Minibinder variants against phosphoserine phosphatase 2 from Lentisphaerota

The target is phosphoserine phosphatase 2 from Lentisphaerota, and the sequence used here may be one domain of it. Enzymes of this name remove the phosphate from phosphoserine to give serine. The binder is a 94-residue helical minibinder. Nothing here was measured: the structures are modelled, and each outcome comes from comparing how a structure prediction model scored the interfaces.

Target sequence: MADTDFTVIRHGQTAENLAGLLQGHTETVLDRLGLLQAQCAAERLRGEKFDHIFSSDLQRAMQTARIIAEAVGGEVIPLPALREWHLGKLENRLNTELWEKYPEVMNAFRYEEGELLIPGGESRFEFLKRVADCIDSLAAQYEGRRILLVTHAGALRAIFRRIVGPVVNDALLPQVSNAAYSRFCRRGDRWQLCCWNDVSHLKNIEVRESVTF

Starting design: MSELQKALKEIQEELVEIYKEVKGEEPDEEKRNYLLVAAALVIVDVPVEGISENLLSQLESVADKLGLDEEEKEKFIEKFEELMKRLREEGFSF

Backbone model:
Amino acid sequence: MADTDFTVIRHGQTAENLAGLLQGHTETVLDRLGLLQAQCAAERLRGEKFDHIFSSDLQRAMQTARIIAEAVGGEVIPLPALREWHLGKLENRLNTELWEKYPEVMNAFRYEEGELLIPGGESRFEFLKRVADCIDSLAAQYEGRRILLVTHAGALRAIFRRIVGPVVNDALLPQVSNAAYSRFCRRGDRWQLCCWNDVSHLKNIEVRESVTF
Amino acid sequence: MSELQKALKEIQEELVEIYKEVKGEEPDEEKRNYLLVAAALVIVDVPVEGISENLLSQLESVADKLGLDEEEKEKFIEKFEELMKRLREEGFSF
């Protein structure tokens, strides 16, 4: 069986990221720094050939994917299965506010591994299954292909869990920076982590435009 | 609290005052969250002279979420631009 190679980009920054608001399925757009980050990701990928480009259909991911596609060519195919965790009633609220008002929910979200029900949203297991099934299906359908994915931090962490192991709680999952580059490979019946959260293409952003540091 | 978080909070409070001046009332918790998003926009765009189309589009979106009518929106955006100008002249950085 030929290996299936995935290059995965987290969408660029939104003002909501910087402000600390949970976004989930709420539509938000890239801020100025996020547009620059997407351009840096596009330049990193220039000259690479991808057989397929899939993106979460949320605008922040689509904006990022379209900027990359201008550099590498190809059609961006929106894929709702790549959406961020649907956080329902937790969306558009400050992380700090949620910790203060709903500490049991946030503790379960961050530190526990069991099922977590989210009012108006996806449960933890629904979310993890959606993302795992998505990448498993893409690997099976596109054996031997090079695939580019544009998605979200939570979805990337769900992919990490699928590839590395199901026992990792959210607090132990690795960072996923805006516009970061990651790679995963399907080899036969096994996944292999190739690269995680590489941000070397972001080093050229000017200091006055790099306020998130 | 990080320097970024301090800057966001300080700018948010200035934007709360602008909201009160424009709307004539205290923002509730939801509106304060959107004013924090506007504070993030200040931080991201203050290093760049002028007001880009991207920033203006996002400001209009924030103003809509704040429940501002067209006249209130115009006044809010005007005062936001004045804040940006003042911060630039002061050499703002966090």
């Amino acid at each position: 069986m030929a290996d299936t190679d995935f290059t995965v980009i987290r969408h660029g920054q939104t003002a909501e990221n910087l402000a600390g608001l949970l976004q989930g399925h709420t539509e938000t757009v890239l801020d100025r720094l996020g547009l620059l980050q997407a351009q840096c990701a596009a330049e990193r990928l220039r000259g690479e050939k991808f057989d397929h480009i899939f993106s979460s259909d949320l605008q922040r991911a689509m904006q990022t994917a379209r900027i990359i596609a201008e550099a590498v060519g190809g059609e961006v195919i929106p894929l709702p299965a790549l959406r961020e965790w649907h956080l329902g009633k937790l969306e558009n609220r400050l992380n700090t506010e949620l910790w203060e008002k709903y500490p049991e929910v946030m503790n379960a979200f961050r530190y526990e591994e069991g099922e977590l029900l989210i009012p108006g949203g996806e449960s933890r297991f629904e979310f993890l299954k959606r993302v795992a099934d998505c990448i498993d299906s893409l690997a099976a359908q596109y054996e031997g292909r090079r695939i580019l994915l544009v998605t979200h931090a939570g979805a990337l962490r769900a992919i990490f869990r699928r590839i590395v192991g199901p026992v990792v709680n959210d607090a132990l999952l690795p960072q996923v920076s805006n516009a970061a580059y990651s790679r995963f490979c399907r080899r036969g019946d096994r996944w292999q982590l190739c690269c995680w959260n590489d941000v070397s293409h972001l080093k050229n952003i000017e200091v006055r435009e790099s306020v998130t540091f | 609290m990080s320097e970024l978080q301090k800057a966001l909070k300080e700018i948010q409070e200035e934007l709360v005052e602008i909201y009160k001046e424009v709307k004539g009332e205290e923002p509730d918790e939801e509106k304060r969250n959107y004013l924090l998003v506007a504070a993030a926009l200040v931080i991201v765009d203050v290093p760049v002279e002028g007001i880009s189309e991207n920033l203006l589009s996002q400001l209009e979106s924030v103003a809509d979420k704040l429940g501002l009518d067209e006249e209130e929106k115009e006044k809010f955006i005007e005062k936001f631009e004045e804040l940006m100008k003042r911060l630039r002249e002061e050499g703002f950085s966090f």

The site on the target mixes greasy and charged ground. A15, L18, A19, L21 and L94 offer small or oily surface, with E97 and K101 at one side. Further along are V29, L30 and D31 in a loop, then R32, L33 and L35 in a helix.

In the starting model, the binder's helix 2 did most of the work. Its L36, V37, A40 and L41 covered the greasy patch, helped by L4 from helix 1. E29 formed a salt bridge with K101 but also sat close to E97, a like charge. N33 hydrogen-bonded to E97 and packed against L94. V44, D45 and V48 lay against R32, and Q58 in helix 3 touched V29. This design was the first incumbent, and every variant was compared with the incumbent of its moment.

The variant with L36E and V48L was predicted to bind far worse, so the incumbent stayed. L36, in the middle of helix 2, had packed against A19 and L94; E36 kept only L94. L48, in the loop after helix 2, still lay against R32. The pose shifted, and the backbone hydrogen bond from V44 to R32 was lost. A likely reason is that a charged side chain suits the greasy ground around A19 and L94 poorly, though V48L was not tested apart from it.

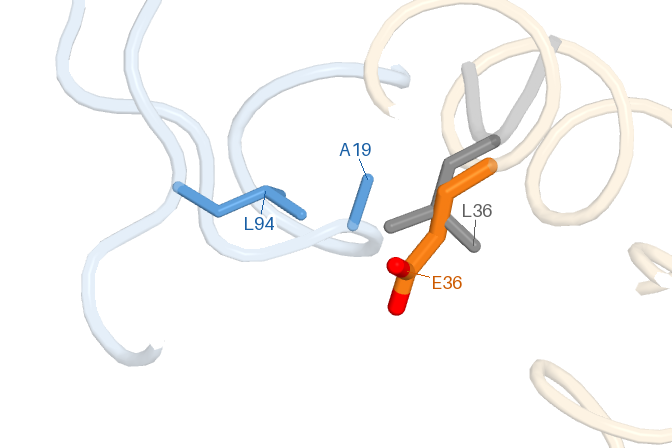
Close-up of L36E beside target residues A19 and L94, with the old side chain in gray, the new one in orange and the target's residues in blue. Throughout, dashed lines are the polar contacts of just the one model drawn; the discussion ignores those that don't recur across predictions.

Q58N and S61M, both in helix 3, gave a variant that ranked far worse, and the incumbent was kept. Q58 had packed against V29, while S61 had no lasting contact. The model could not place this variant with confidence, so its new contacts cannot be read. Asparagine is a shorter relative of glutamine, and methionine is a long, greasy replacement for serine, but nothing here shows which swap did the harm.

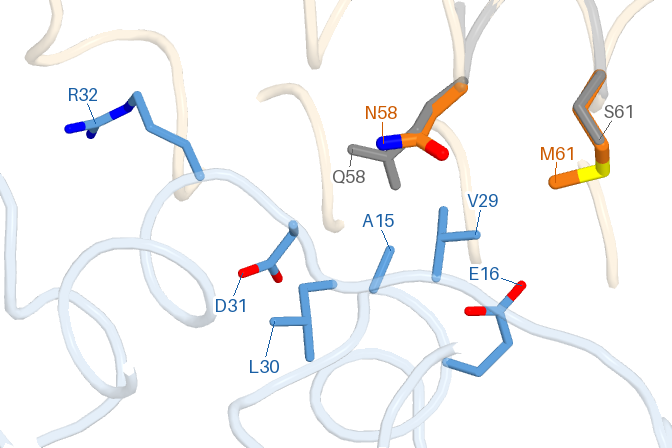
Close-up of Q58N and S61M near target residues A15, E16, V29, L30, D31 and R32, with the variant laid onto the earlier design's pose.

L8M, N33G and F94L together ranked far worse, leaving the incumbent in place. The binder settled in a different pose: M8 packed against V164, G33 only grazed L172 and P174, and the backbone of L94 hydrogen-bonded to R190. At the original site, N33 in helix 2 had held E97 and L94. Glycine has no side chain with which to do either, which may have helped loosen the old pose, but the other two swaps could have contributed.

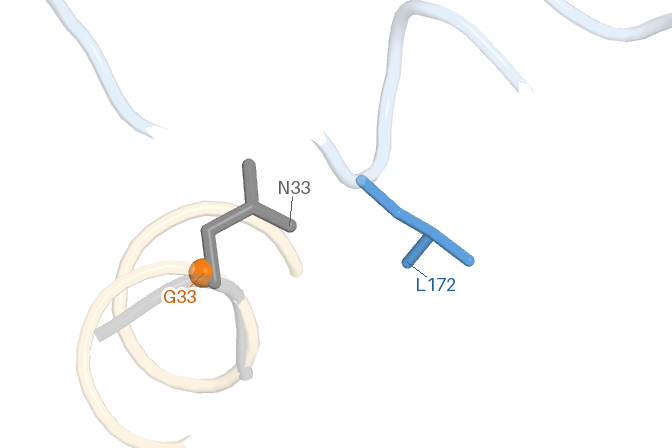
Close-up of N33G near target residue L172, with the old binder laid onto the new pose.

With L4M, E29I and L36M, the variant was predicted to bind far worse, and it was not carried forward. These swaps touched three established contacts: L4 on L18, E29 with K101 and E97, and L36 on A19 and L94. No reliable pose came back. Methionine is still greasy, so the two leucine swaps kept the general character of their positions, whereas isoleucine cannot form the salt bridge that E29 had made. The blame cannot be divided among the three.

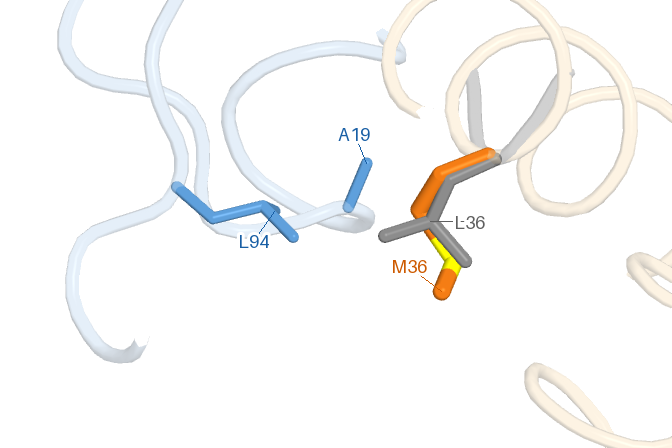
Close-up of L36M near target residues A19 and L94, with the variant laid onto the earlier design's pose.

E29N and L41M, both in helix 2, produced a variant that ranked far worse, so the incumbent remained. N29 just grazed K101, where E29 had formed a salt bridge; asparagine is polar but carries no charge. M41 still packed against A15, as L41 had. The visible loss was therefore at position 29, but the contacts alone do not prove that it caused the drop.

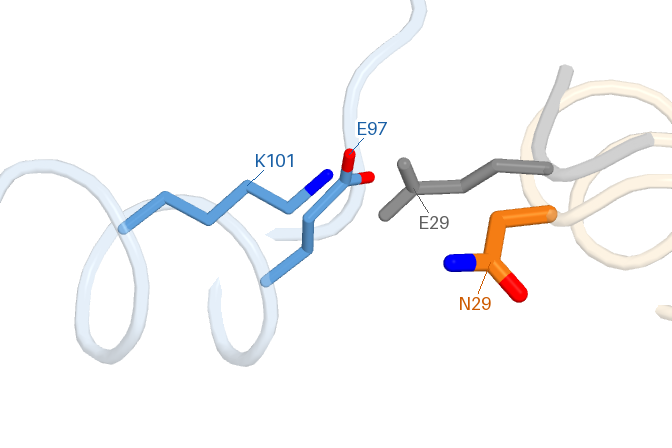
Close-up of E29N near target residues E97 and K101.

The variant carrying Y34F and L36V ranked far worse, and the incumbent held its place. Y34, in helix 2, had lightly touched N92, and phenylalanine lacks the hydroxyl that lets tyrosine hydrogen-bond through its side chain. L36 had packed against A19 and L94. Valine is greasy too, but smaller, so it may have filled that spot less well. The model gave no trustworthy placement, and the two effects cannot be separated.

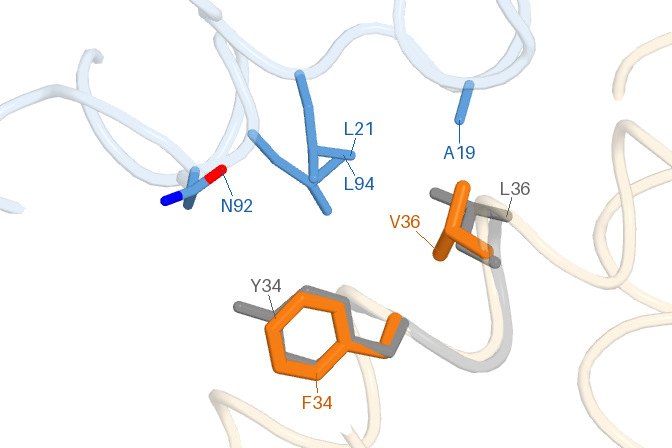
Close-up of L36V and Y34F near target residues A19, L21, N92 and L94, with the variant laid onto the earlier design's pose.

V48F and F94Y made a variant predicted to bind far worse, so nothing was carried forward. V48 had packed against R32 from the loop after helix 2; phenylalanine is much larger and aromatic. F94, at the binder's far end, had made no lasting contact. The variant's pose was too uncertain to read, so the contacts do not explain the result.

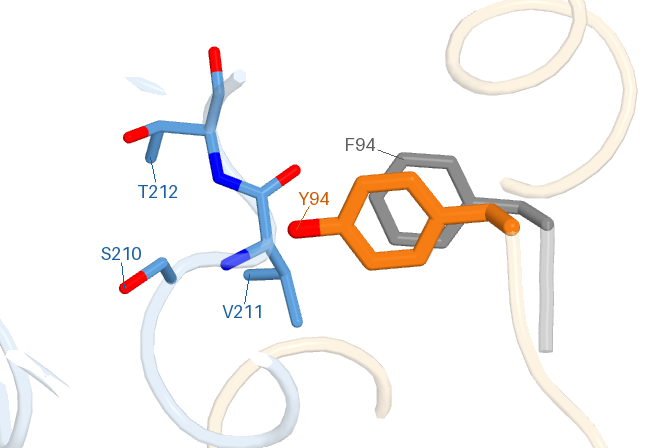
Close-up of F94Y near target residues S210, V211 and T212, with the variant laid onto the earlier design's pose.

E29Y and N54V together ranked about the same as the incumbent, which was kept. Y29 lost the salt bridge with K101 and only brushed E97. In helix 3, N54 had lightly touched L30, D31, R32 and L35, whereas V54 packed against L35, one greasy side chain on another. That gain may have offset the loss at position 29, though neither swap was tried alone.

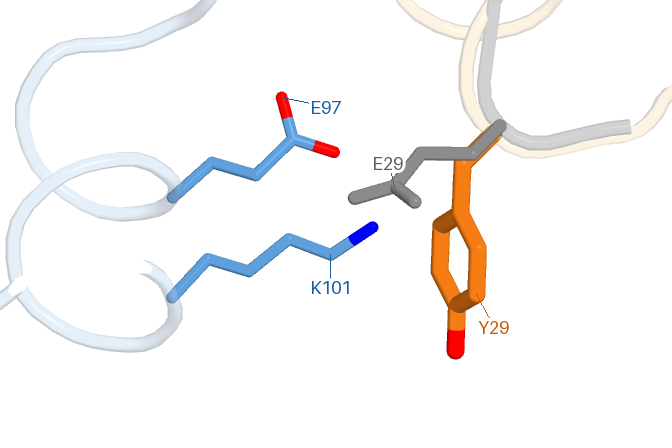
Close-up of E29Y near target residues E97 and K101.

V46L, E81D and F94Y gave a variant that ranked far worse, and the incumbent stayed. The three positions lie in helix 2, helix 4 and the end loop, and none had held a lasting contact with the target. The swaps themselves are mild: greasy for greasy, acid for acid, aromatic for aromatic. The model could not settle on a pose, and the contacts offer no explanation.

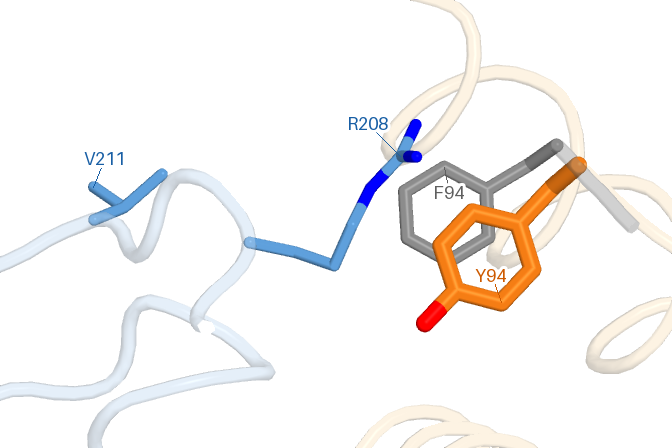
Close-up of F94Y near target residues R208 and V211.

The variant with V48Y, Q58N and F94Y was predicted to bind far worse and was set aside. V48 had packed against R32, Q58 against V29, and F94 against nothing lasting. Once more the pose was unreliable, so there are no new contacts to compare. The result counts against this combination on this incumbent, not against any one of its swaps.

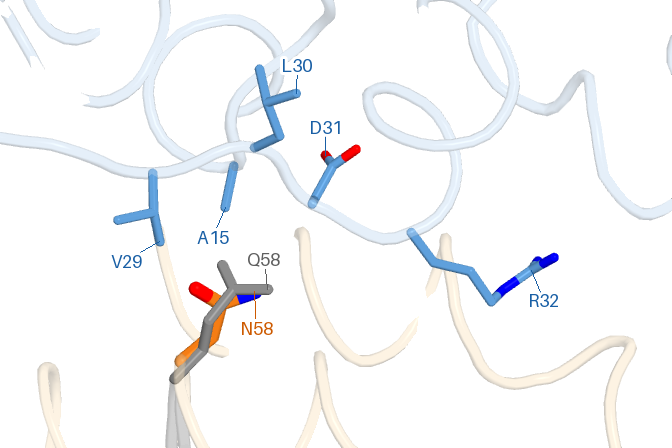
Close-up of Q58N near target residues A15, V29, L30, D31 and R32, with the variant laid onto the earlier design's pose.

S52D and F94Y gave a variant that ranked better and became the incumbent. Neither S52, in the loop before helix 3, nor D52 made a lasting contact. Y94 lightly touched R208, where F94 had made no steady contact. These small changes do not account for the gain, and the two swaps were not separated.

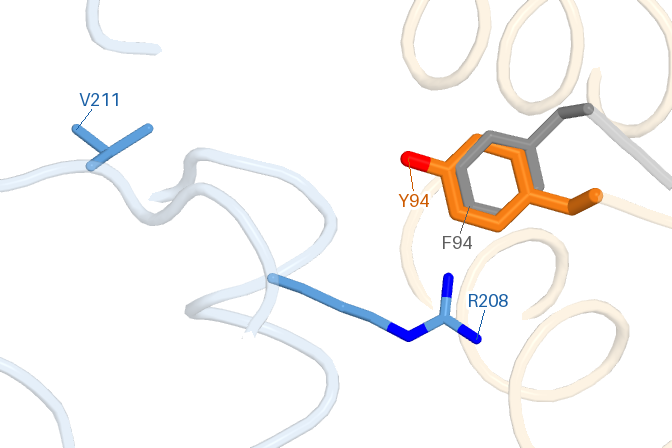
Close-up of F94Y near target residues R208 and V211.

V46G, Q58N and S61I, added to that incumbent, were predicted to bind better and were carried forward. I61 packed against V29, where S61 had made no lasting contact. N58 gave up the packing on V29 but kept a side-chain hydrogen bond to the backbone of L30. G46 touched nothing, as V46 had. Elsewhere, Y34 gained packing on L21 and N92 and a hydrogen bond to N92, while D45 lost a salt bridge with R32. The greasy match between I61 and V29 probably helped, but the three swaps share the credit.

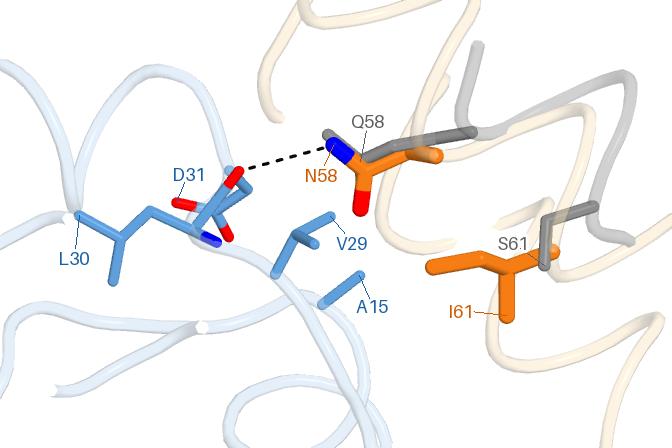
Close-up of Q58N and S61I near target residues A15, V29, L30 and D31.

L8R, E29V and A40G made a variant that ranked far worse, so the incumbent stayed. R8 gained a side-chain hydrogen bond to the backbone of L18. V29 lost the salt bridge with K101 and merely brushed E97. G40 only grazed L18, where A40 had packed against both A15 and L18. Losing even alanine's small greasy side chain may have cost contact there, but the swaps came as a set.

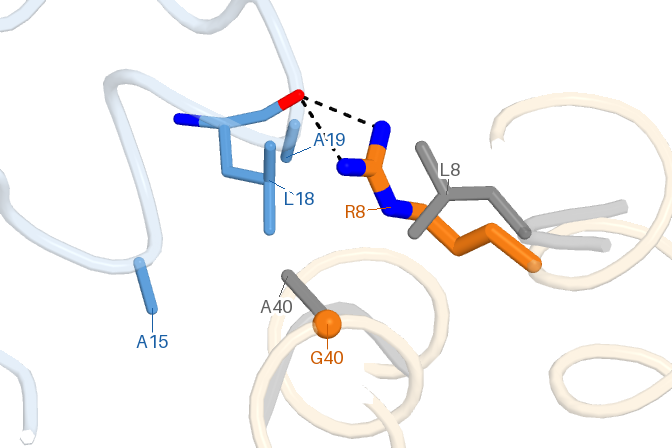
Close-up of A40G and L8R near target residues A15, L18 and A19.

S57L, a single swap in helix 3, was predicted to bind better and became the incumbent. S57 had made no lasting contact, while L57 packed against V29. Here the gain belongs to one residue, and the likely reason is simple: leucine offers V29 a greasy surface that small, polar serine does not.

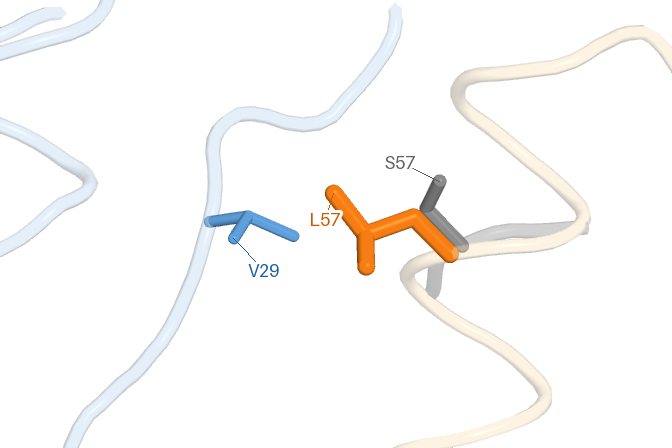
Close-up of S57L near target residue V29.

V48Y and Y94F gave a variant that ranked better and replaced the incumbent. Y48 still packed against R32, as V48 had, but with a larger, aromatic side chain that may cover more of the arginine. F94 lightly touched R208, in place of a backbone hydrogen bond from Y94. I43 gained packing on L18, and V44 lost L33. The two swaps were not separated.

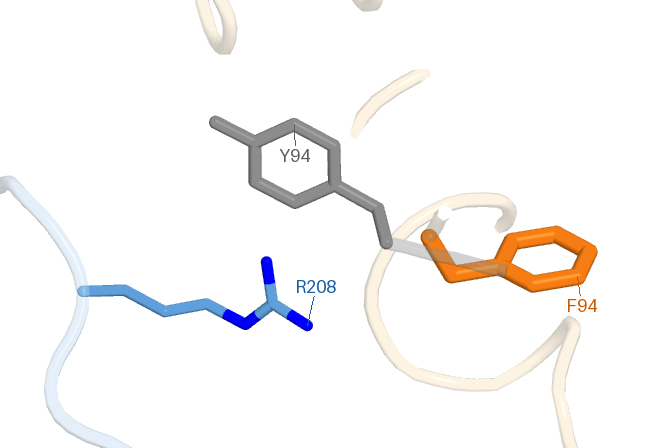
Close-up of Y94F near target residue R208.

That last variant is the overall best, and it ranked far better than the starting design. It differs from the start by V46G, V48Y, S52D, S57L, Q58N and S61I; position 94 is phenylalanine again. In its confidently modelled interface, D45 and D52 both form salt bridges with R32.

Final design: MSELQKALKEIQEELVEIYKEVKGEEPDEEKRNYLLVAAALVIVDGPYEGIDENLLLNLEIVADKLGLDEEEKEKFIEKFEELMKRLREEGFSF

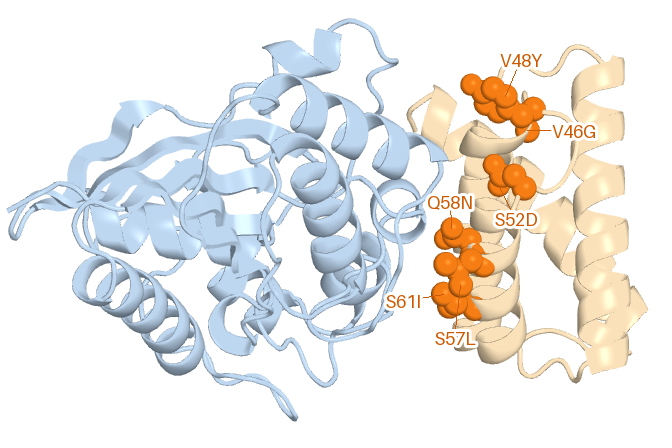
The whole final complex, with the target in pale blue, the binder in pale orange, and the side chains that differ from the start as orange spheres.

What this target wants, as far as the predictions show, is a greasy helix face with polar and charged groups at its edges. Binder positions 4, 36, 37, 40 and 41 cover A15, L18, A19, L21 and L94, and the final design keeps leucine, valine or alanine there. L36 looks least open to change: glutamate, methionine and valine all appeared in variants that ranked far worse, though always with other swaps. Position 40 favors a small greasy residue over glycine, with the same caution.

At the edge, N33 and Y34 reach polar groups on N92 and E97, and E29 pairs with K101. E29 is a sensible choice rather than a proven need, since E29Y with N54V ranked about the same. Around R32, the final design uses an aromatic at 48 and acids at 45 and 52. V48Y appeared in both a far worse and a better variant, so its value seems to depend on its surroundings.

Helix 3 should give V29 greasy company. L57 has the clearest support, having been tested alone, and I61 fits the same pattern. N54 and N58 hydrogen-bond to the backbone of L30, but Q58N also had mixed outcomes. The predictions favor avoiding a charge at 36 and keeping the side chains that hold the greasy patch, while building up contact around V29 and R32.